Substitutions in a minibinder against ribosomal protein uL6

The target is the archaeal large ribosomal subunit protein uL6.

Target sequence: MAKEIKEIVEIAPKVTVSYENHILTVKGPKGQNVRELYFPGIDISINGSEIVVDTENQKKQFKAMVGTYASHITNMIQGVTDGFEYKMTIVYSHFPMQTKVNGKEFVISNFLGEKKPRIAKIVGETTVKISGNSVTVTGINKEDVGQTTANIEQKTKIKRFDPRVFQDGIYVVNKS

Starting binder sequence: SEEIVERGQELLQAGADFYREVEEAGLNVPPREVRRMKRRFERVLRELRRRDASPHLQRIIESFIRRFDRLLERVQ

Here is the predicted structure of the unmutated complex.
Amino acid sequence: MAKEIKEIVEIAPKVTVSYENHILTVKGPKGQNVRELYFPGIDISINGSEIVVDTENQKKQFKAMVGTYASHITNMIQGVTDGFEYKMTIVYSHFPMQTKVNGKEFVISNFLGEKKPRIAKIVGETTVKISGNSVTVTGINKEDVGQTTANIEQKTKIKRFDPRVFQDGIYVVNKS
Amino acid sequence: SEEIVERGQELLQAGADFYREVEEAGLNVPPREVRRMKRRFERVLRELRRRDASPHLQRIIESFIRRFDRLLERVQ
Repeated sequence: MAKEIKEIVEIAPKVTVSYENHILTVKGPKGQNVRELYFPGIDISINGSEIVVDTENQKKQFKAMVGTYASHITNMIQGVTDGFEYKMTIVYSHFPMQTKVNGKEFVISNFLGEKKPRIAKIVGETTVKISGNSVTVTGINKEDVGQTTANIEQKTKIKRFDPRVFQDGIYVVNKS
Repeated sequence: SEEIVERGQELLQAGADFYREVEEAGLNVPPREVRRMKRRFERVLRELRRRDASPHLQRIIESFIRRFDRLLERVQ
């Protein structure tokens, strides 16, 4: 009996999926995600309401890649159905941080009293909304939402520890 | 789980405000007030861990607890 490593991803209601020329297209109520998924020895197929990722290769690399692809597909489906929402909070003690969105830029002013603003890139079709000290990063592409969030967080990372400087920054507090 | 994450987020703001107030008072704050604020953070951290919720928020709260420990050393 052949031994097979496989993962099955269910296609949610109101989601359509196609896989052509190694490109997976996932369409749903919130839009569309498109991604190339190709690795020799790994098969991706659509079987009714399921996407099957499998390999006959028992090597650790192939088992890991099957899991990775299944996760990518799951995220693509979740993105077009529910979307991704990462919540961040602005924390400062002495220097009130001022933030704004200007096109594809998240602008951070007065960080630790600095006169020159810090600018974080907003990636892809990701939306950033500011309400008081709450920053909400949303989109249908998990990688773009994650990268935008990382860009913002990295711009307020304090590189040198100083016990007299508080941990001012913009922090991820929830990912959903 | 959403409720505890919201509590944690609000607590970060409260902690930063408290830290500023202690600094503005020239560290003239009883150590018990610093310990009280630290315990608020510890309670939320325990609940986040129990629910296996938001590892990112857990790490931030742990970091703030370390800052309150250092603040406690400065006010004693």

All structures and binding changes described here are computational predictions, and none has been confirmed by experiment.

Round 1. What does Ser63Ala + Arg67Glu do? On the binder's helix 3, Ser63 hydrogen-bonds to target Gln167, while Arg67 lies against target Phe161, Pro163, Phe166 and Gln167 and bonds to the backbone of Pro163 and Val165.

Result: The pair is predicted to be very damaging, and no reliable complex emerges. Glutamate cannot donate hydrogen bonds to backbone carbonyls as arginine does, and alanine has no hydroxyl, so either loss could be responsible.

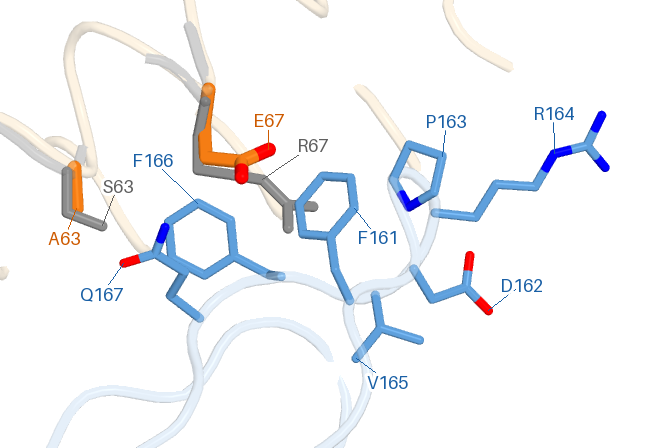
Ser63Ala + Arg67Glu laid onto the starting pose near target Phe161 to Gln167, with old side chains gray, new ones orange and target residues blue. Only one of the repeated predictions is pictured each time, with dashes for its possible hydrogen bonds; some don't hold up in repeat predictions, and the text doesn't count them.

Round 2. How does Tyr19Leu fare? Binder Tyr19, on helix 1, rests against target Phe166 and hydrogen-bonds to the backbone of Pro163.

Result: Predicted affinity decreases sharply, and the binder's placement becomes uncertain. Leucine is hydrophobic, but probably cannot replace tyrosine's combination of reach, aromatic surface and hydroxyl.

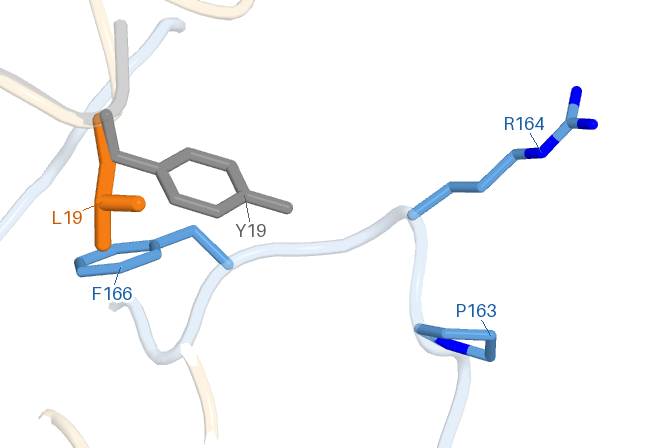
Tyr19Leu laid onto the starting pose, beside target Pro163, Arg164 and Phe166.

Round 3. What follows from Ala16Trp, where the binder's methyl group on helix 1 touches target Phe166?

Result: The substitution is computed to be highly unfavorable, with no dependable bound structure. The broad, rigid indole likely does not fit between the helix and the target.

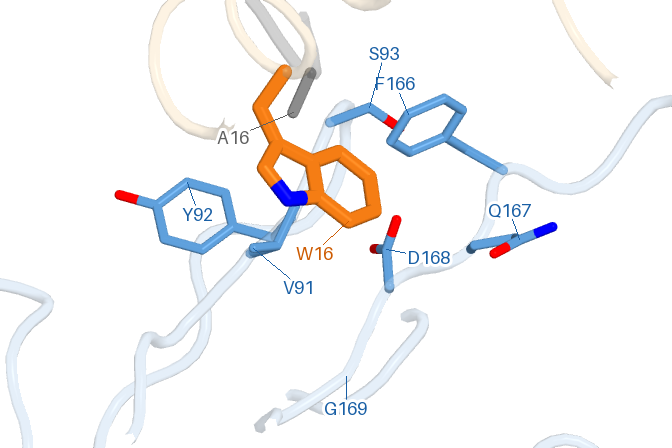
Ala16Trp laid onto the starting pose, near target Val91, Ser93 and Phe166.

Round 4. What about Phe64Trp + Arg74Leu on helix 3? Binder Phe64 contacts target Val91 and Phe166, while Arg74 only grazes target Pro163.

Result: The variant scores far below the starting design and cannot be placed reliably. Tryptophan may crowd a hydrophobic patch suited to phenylalanine, although losing the arginine could also matter.

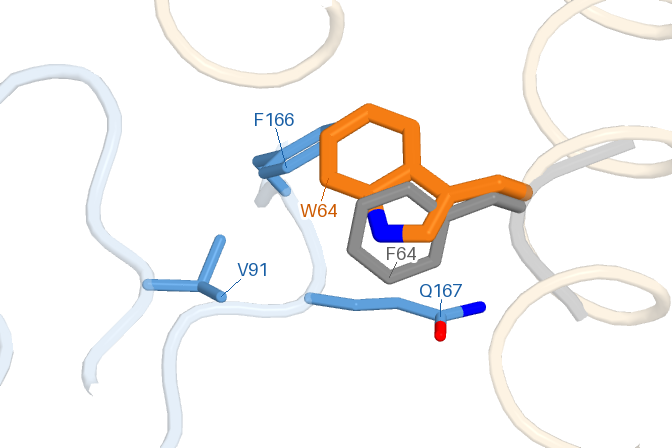
Phe64Trp laid onto the starting pose, with target Val91, Phe166 and Gln167.

Round 5. How does Ala16Lys + Glu23Gln compare? On binder helix 1, Ala16 meets target Phe166, and Glu23 has marginal contact with target Arg164.

Result: The pair is predicted to impair binding severely, leaving no convincing arrangement. Burying a lysine charge among nonpolar groups may be costly, and glutamine would give up any charge attraction to target Arg164.

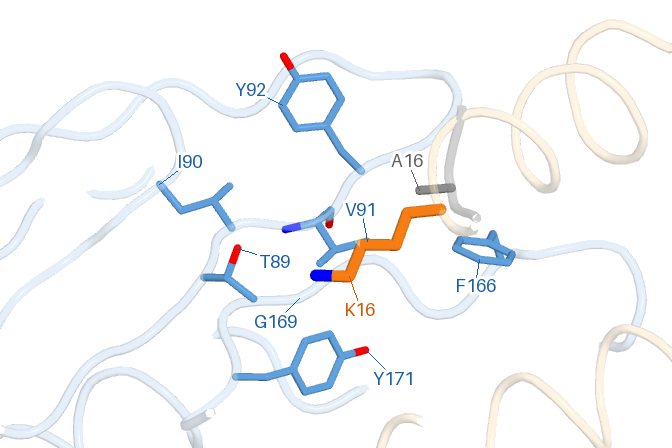
Ala16Lys laid onto the starting pose, near target Val91, Phe166 and Tyr171.

Round 6. What does Ile60Val + Arg70Met do? On binder helix 3, Ile60 sits against target Tyr171, and Arg70 against target Phe161.

Result: Predicted affinity increases, and this variant becomes the working design. Val60 retains the contact with target Tyr171, while Met70 touches both target Phe161 and Pro163. An uncharged side chain may suit those nonpolar rings, but neither substitution is tested alone.

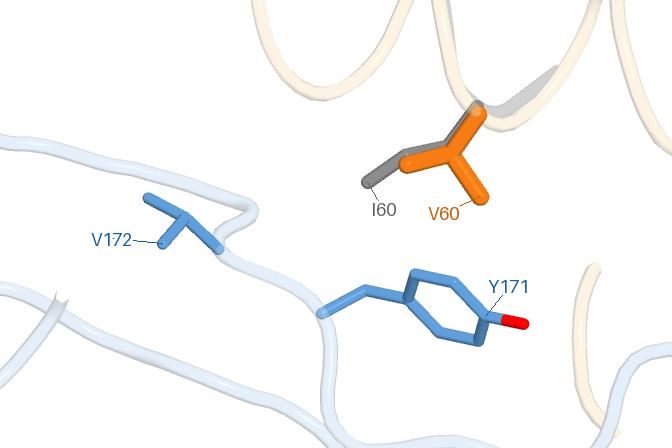
Ile60Val beside target Tyr171 and Val172.

Round 7. What happens with Tyr19Val + Ser54Trp? Binder Tyr19 engages target Pro163 and Phe166, and Ser54, in a binder loop, hydrogen-bonds to the backbone of target Val173.

Result: The pair is computed to be unfavorable and is set aside. Val19 merely brushes target Gln167, while Trp54 touches and bonds to target Asn174. Binder Glu2 gains a salt bridge to target Lys87, but binder Ala16 and Phe64 both lose target Phe166. Looser packing around that ring may outweigh the gains.

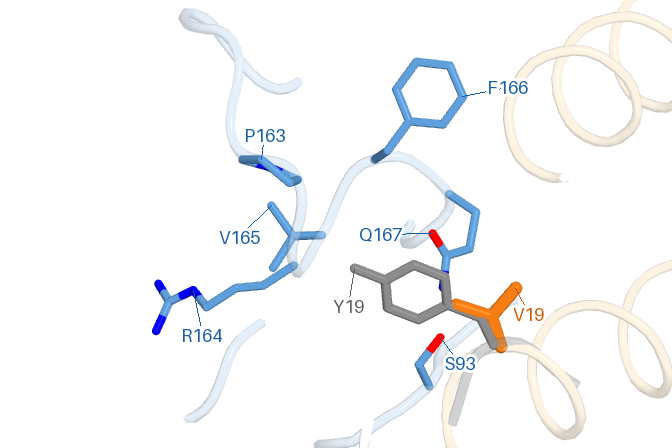
Tyr19Val near target Pro163, Phe166 and Gln167.

Round 8. How does Val5Ile + Met70Ala fare? Binder Val5, early in helix 1, touches target Asn174, and Met70 covers target Phe161 and Pro163.

Result: The pair is predicted to be advantageous, and both substitutions join the working design. Ile5 still meets target Asn174, Ala70 makes no consistent contact, and binder Arg67 loses its bond to target Pro163. Isoleucine may fill its space better, but the contacts do not explain the gain.

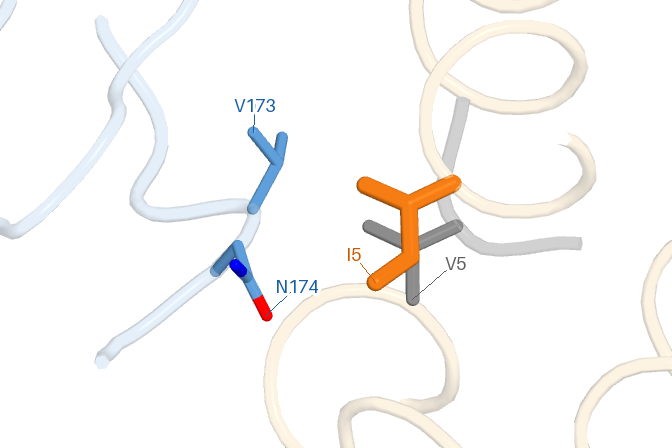
Val5Ile beside target Val173 and Asn174.

Round 9. What about His56Trp + Leu57Gln on helix 3? Binder His56 lies against target Val172 and Lys175, hydrogen-bonding to the lysine, while Leu57 contacts target Val173.

Result: Predicted affinity decreases greatly, and no trustworthy complex is found. Polar glutamine is probably a poor partner for the valine, and tryptophan may be too bulky beside this target strand.

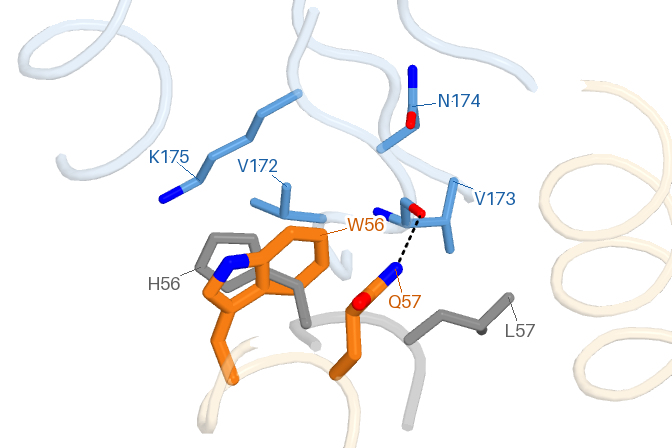
His56Trp + Leu57Gln along target Val172 to Lys175.

Round 10. What follows from Ile5Met + Tyr19Arg? Binder Ile5 touches target Asn174, and Tyr19 spans target Phe166 and the Pro163 backbone.

Result: The variant scores below the working design. Met5 keeps the contact with target Asn174, and Arg19 preserves the backbone bond while touching target Phe166 and Gln167. However, binder Leu12 loses target Val91 and binder Ala16 loses target Phe166, suggesting that one preserved bond cannot offset disturbed packing nearby.

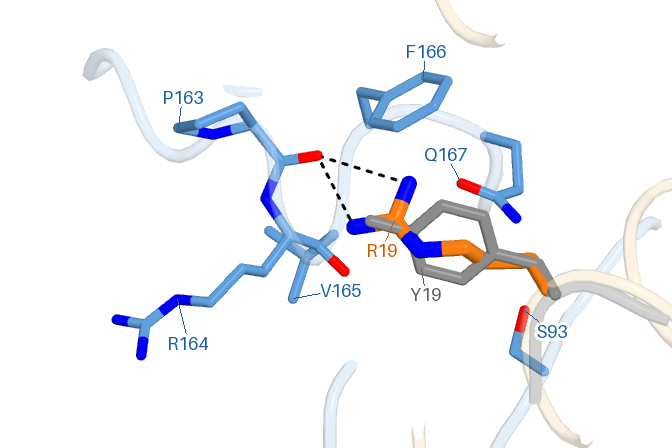
Tyr19Arg near target Pro163, Phe166 and Gln167.

Round 11. What does Leu12Arg + Arg74Ile do? Binder Leu12, on helix 1, rests on target Val91. Binder Arg74 now touches target Pro163 and hydrogen-bonds to its backbone.

Result: The pair is computed to be strongly unfavorable, and its binding mode is unresolved. Likely costs are a charge placed on a hydrophobic strand residue and the removal of a hydrogen-bond donor.

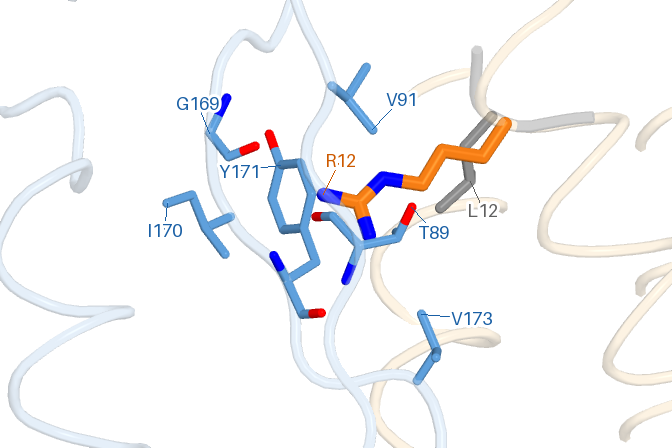
Leu12Arg laid onto the working design's pose, near target Thr89, Val91 and Tyr171.

Round 12. How does Ile5Gln compare, given that binder Ile5 leans on target Asn174?

Result: It is predicted to impair binding. Gln5 touches target Asn174 and adds a hydrogen bond to it, but binder Ser54 loses its bond to the target Val173 backbone. The new bond may not repay that loss and the cost of stripping water from an amide.

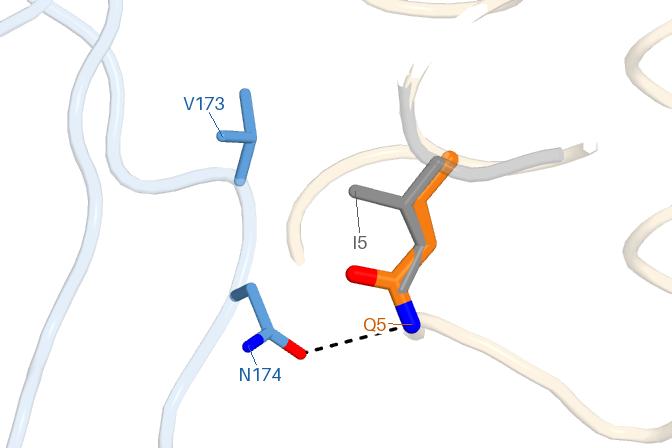
Ile5Gln beside target Val173 and Asn174.

Round 13. What happens with Gln9Thr on helix 1? In the working design, binder Gln9 contacts target Val173.

Result: Predicted affinity increases greatly, and Thr9 is carried forward. It meets both target Thr89 and Val173. Farther away, the binder's Arg20 backbone gains a bond to target Ser93, and binder Arg74 reaches target Arg164. The short, branched threonine may let helix 1 sit more snugly on the target's strands.

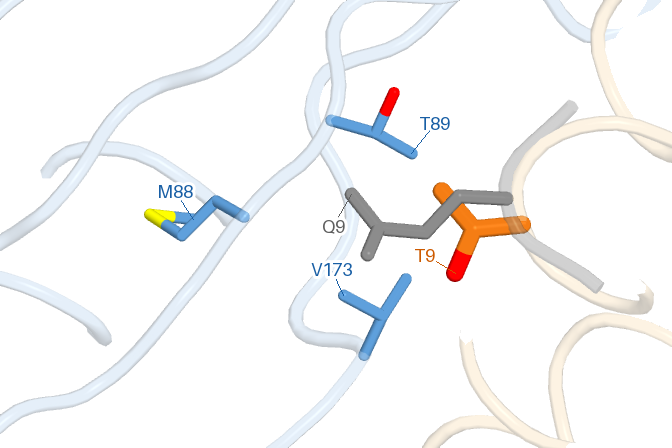
Gln9Thr with target Met88, Thr89 and Val173.

Round 14. What about Ile5Ser + Arg20His on helix 1? Binder Ile5 touches target Asn174, while Arg20 lies along target Ser93 and His94, bonding to Ser93 through both backbone and side chain.

Result: The variant scores far below the working design. Ser5 has no persistent contact. His20 still touches both loop residues and bonds to target His94, but the Ser93 bonds disappear, including one from the binder's Ala16 backbone. Helix 1 probably loosens at two separate points.

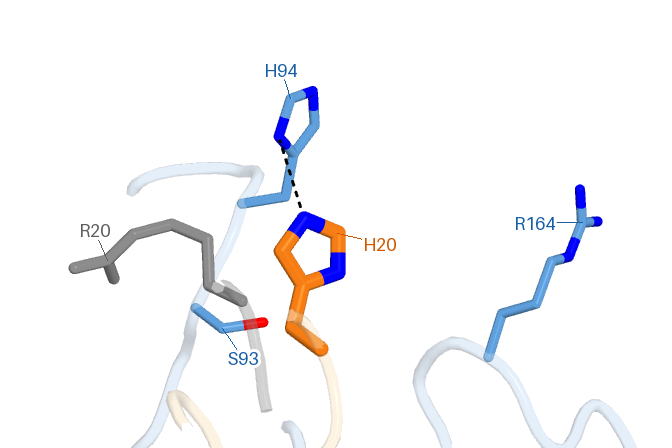
Arg20His with target Ser93, His94 and Arg164.

Round 15. How does Leu12Tyr + Gly15Leu fare? On binder helix 1, Leu12 contacts target Val91, and Gly15 scarcely reaches target Phe166.

Result: The pair is predicted to be severely damaging, with no well-defined complex. Both substitutions add bulk, which may hold the helix away from the target.

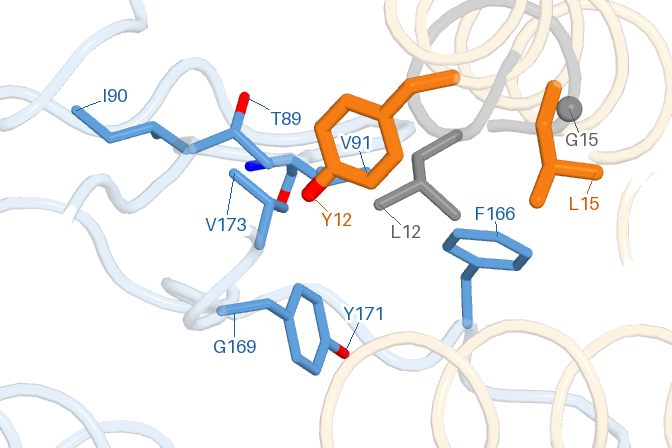
Leu12Tyr + Gly15Leu laid onto the working design's pose, near target Val91, Phe166 and Tyr171.

Round 16. What follows from Leu57Met + Arg74Asp? Binder Leu57 meets target Val173, while Arg74 touches target Pro163 and Arg164 and bonds to the Pro163 backbone.

Result: Predicted affinity decreases steeply. Met57 retains its partner, but Asp74 only skims the target loop, and binder Thr9 loses target Val173. Aspartate is short and cannot donate the backbone bond, a plausible cause, though methionine may contribute.

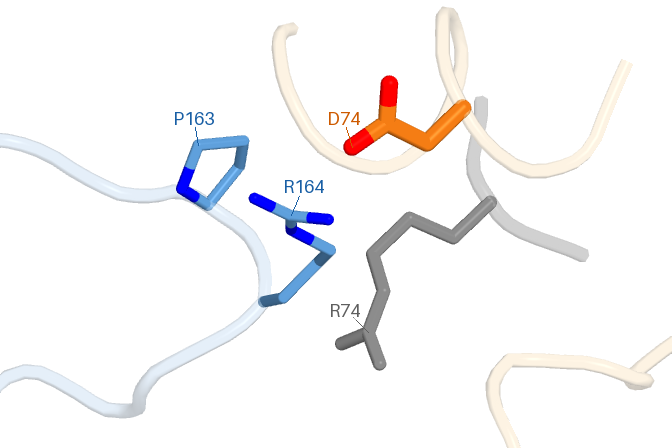
Arg74Asp beside target Pro163 and Arg164.

Round 17. What does Ala16Met + His56Asp do? Binder Ala16 touches target Ser93 and Phe166, its backbone bonding to Ser93. Binder His56 contacts target Val172 and bonds to Lys175.

Result: The pair is predicted to be tolerated, scoring about level with the working design, and is not adopted. Met16 spreads across target Val91, Tyr92, Ser93, Phe166 and Asp168, and Asp56 forms a salt bridge with target Lys175. Binder Leu12 loses target Val91 and binder Tyr19 loses its hydrogen bond, so gains and losses may cancel. Flexible, uncharged methionine apparently finds room where tryptophan does not.

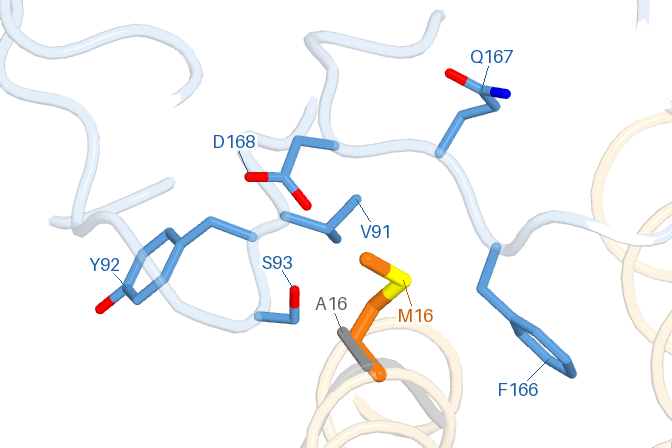
Ala16Met among target Val91, Tyr92, Ser93, Phe166 and Asp168.

Round 18. How does Leu12Phe + Val60Met compare? Binder Leu12 sits on target Val91, and Val60 on target Tyr171.

Result: The pair is computed to be very unfavorable. Phe12 touches target Thr89, Val91 and Val173, and Met60 keeps its partner, but hydrogen bonds from binder Ala16, Tyr19 and Arg20 are lost. The larger side chains may prop helix 1 away from target Ser93 and Pro163.

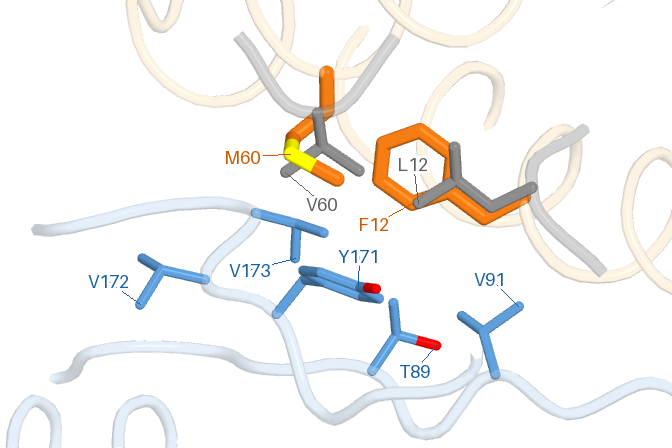
Leu12Phe + Val60Met with target Thr89, Val91, Tyr171 and Val173.

The best design in the series is that of round 13, which carries Val5Ile + Gln9Thr + Ile60Val + Arg70Ala and is predicted to bind far better than the start.

Final binder sequence: SEEIIERGTELLQAGADFYREVEEAGLNVPPREVRRMKRRFERVLRELRRRDASPHLQRVIESFIRRFDALLERVQ

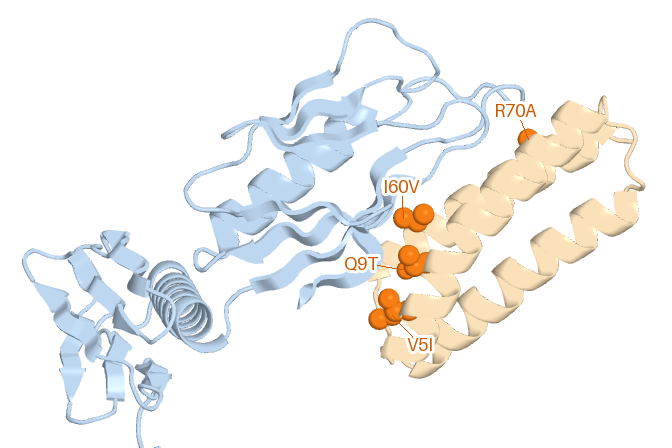
The final complex, with the target pale blue, the binder pale orange and side chains that differ from the start as orange spheres.

Along the target's strands, the predictions favor modestly sized, mostly nonpolar binder side chains: Ile5 on Asn174, Thr9 on Thr89 and Val173, Leu12 on Val91, Leu57 on Val173 and Val60 on Tyr171. Only Thr9 has a benefit shown in isolation. Binder Ser54 and His56 add hydrogen bonds to target Val173 and Lys175.

At the target's loops, the predictions favor binder aromatics Tyr19 and Phe64 around target Phe166, with alanine or possibly methionine at binder position 16. They also favor long hydrogen-bond donors reaching the target backbone: binder Arg20 to Ser93, Arg67 to Asp162 and Val165, and Tyr19 and Arg74 to Pro163. Alanine suffices at binder position 70, where it touches target Phe161 and Pro163 in the final model.

The predictions argue against large rings or positive charges at binder positions 12 and 16, polar residues at 5, acidic residues at 67 and 74, and replacing Tyr19, although much of this evidence comes from paired substitutions. An added contact appears to be worth little when it disturbs the packing and backbone bonds elsewhere.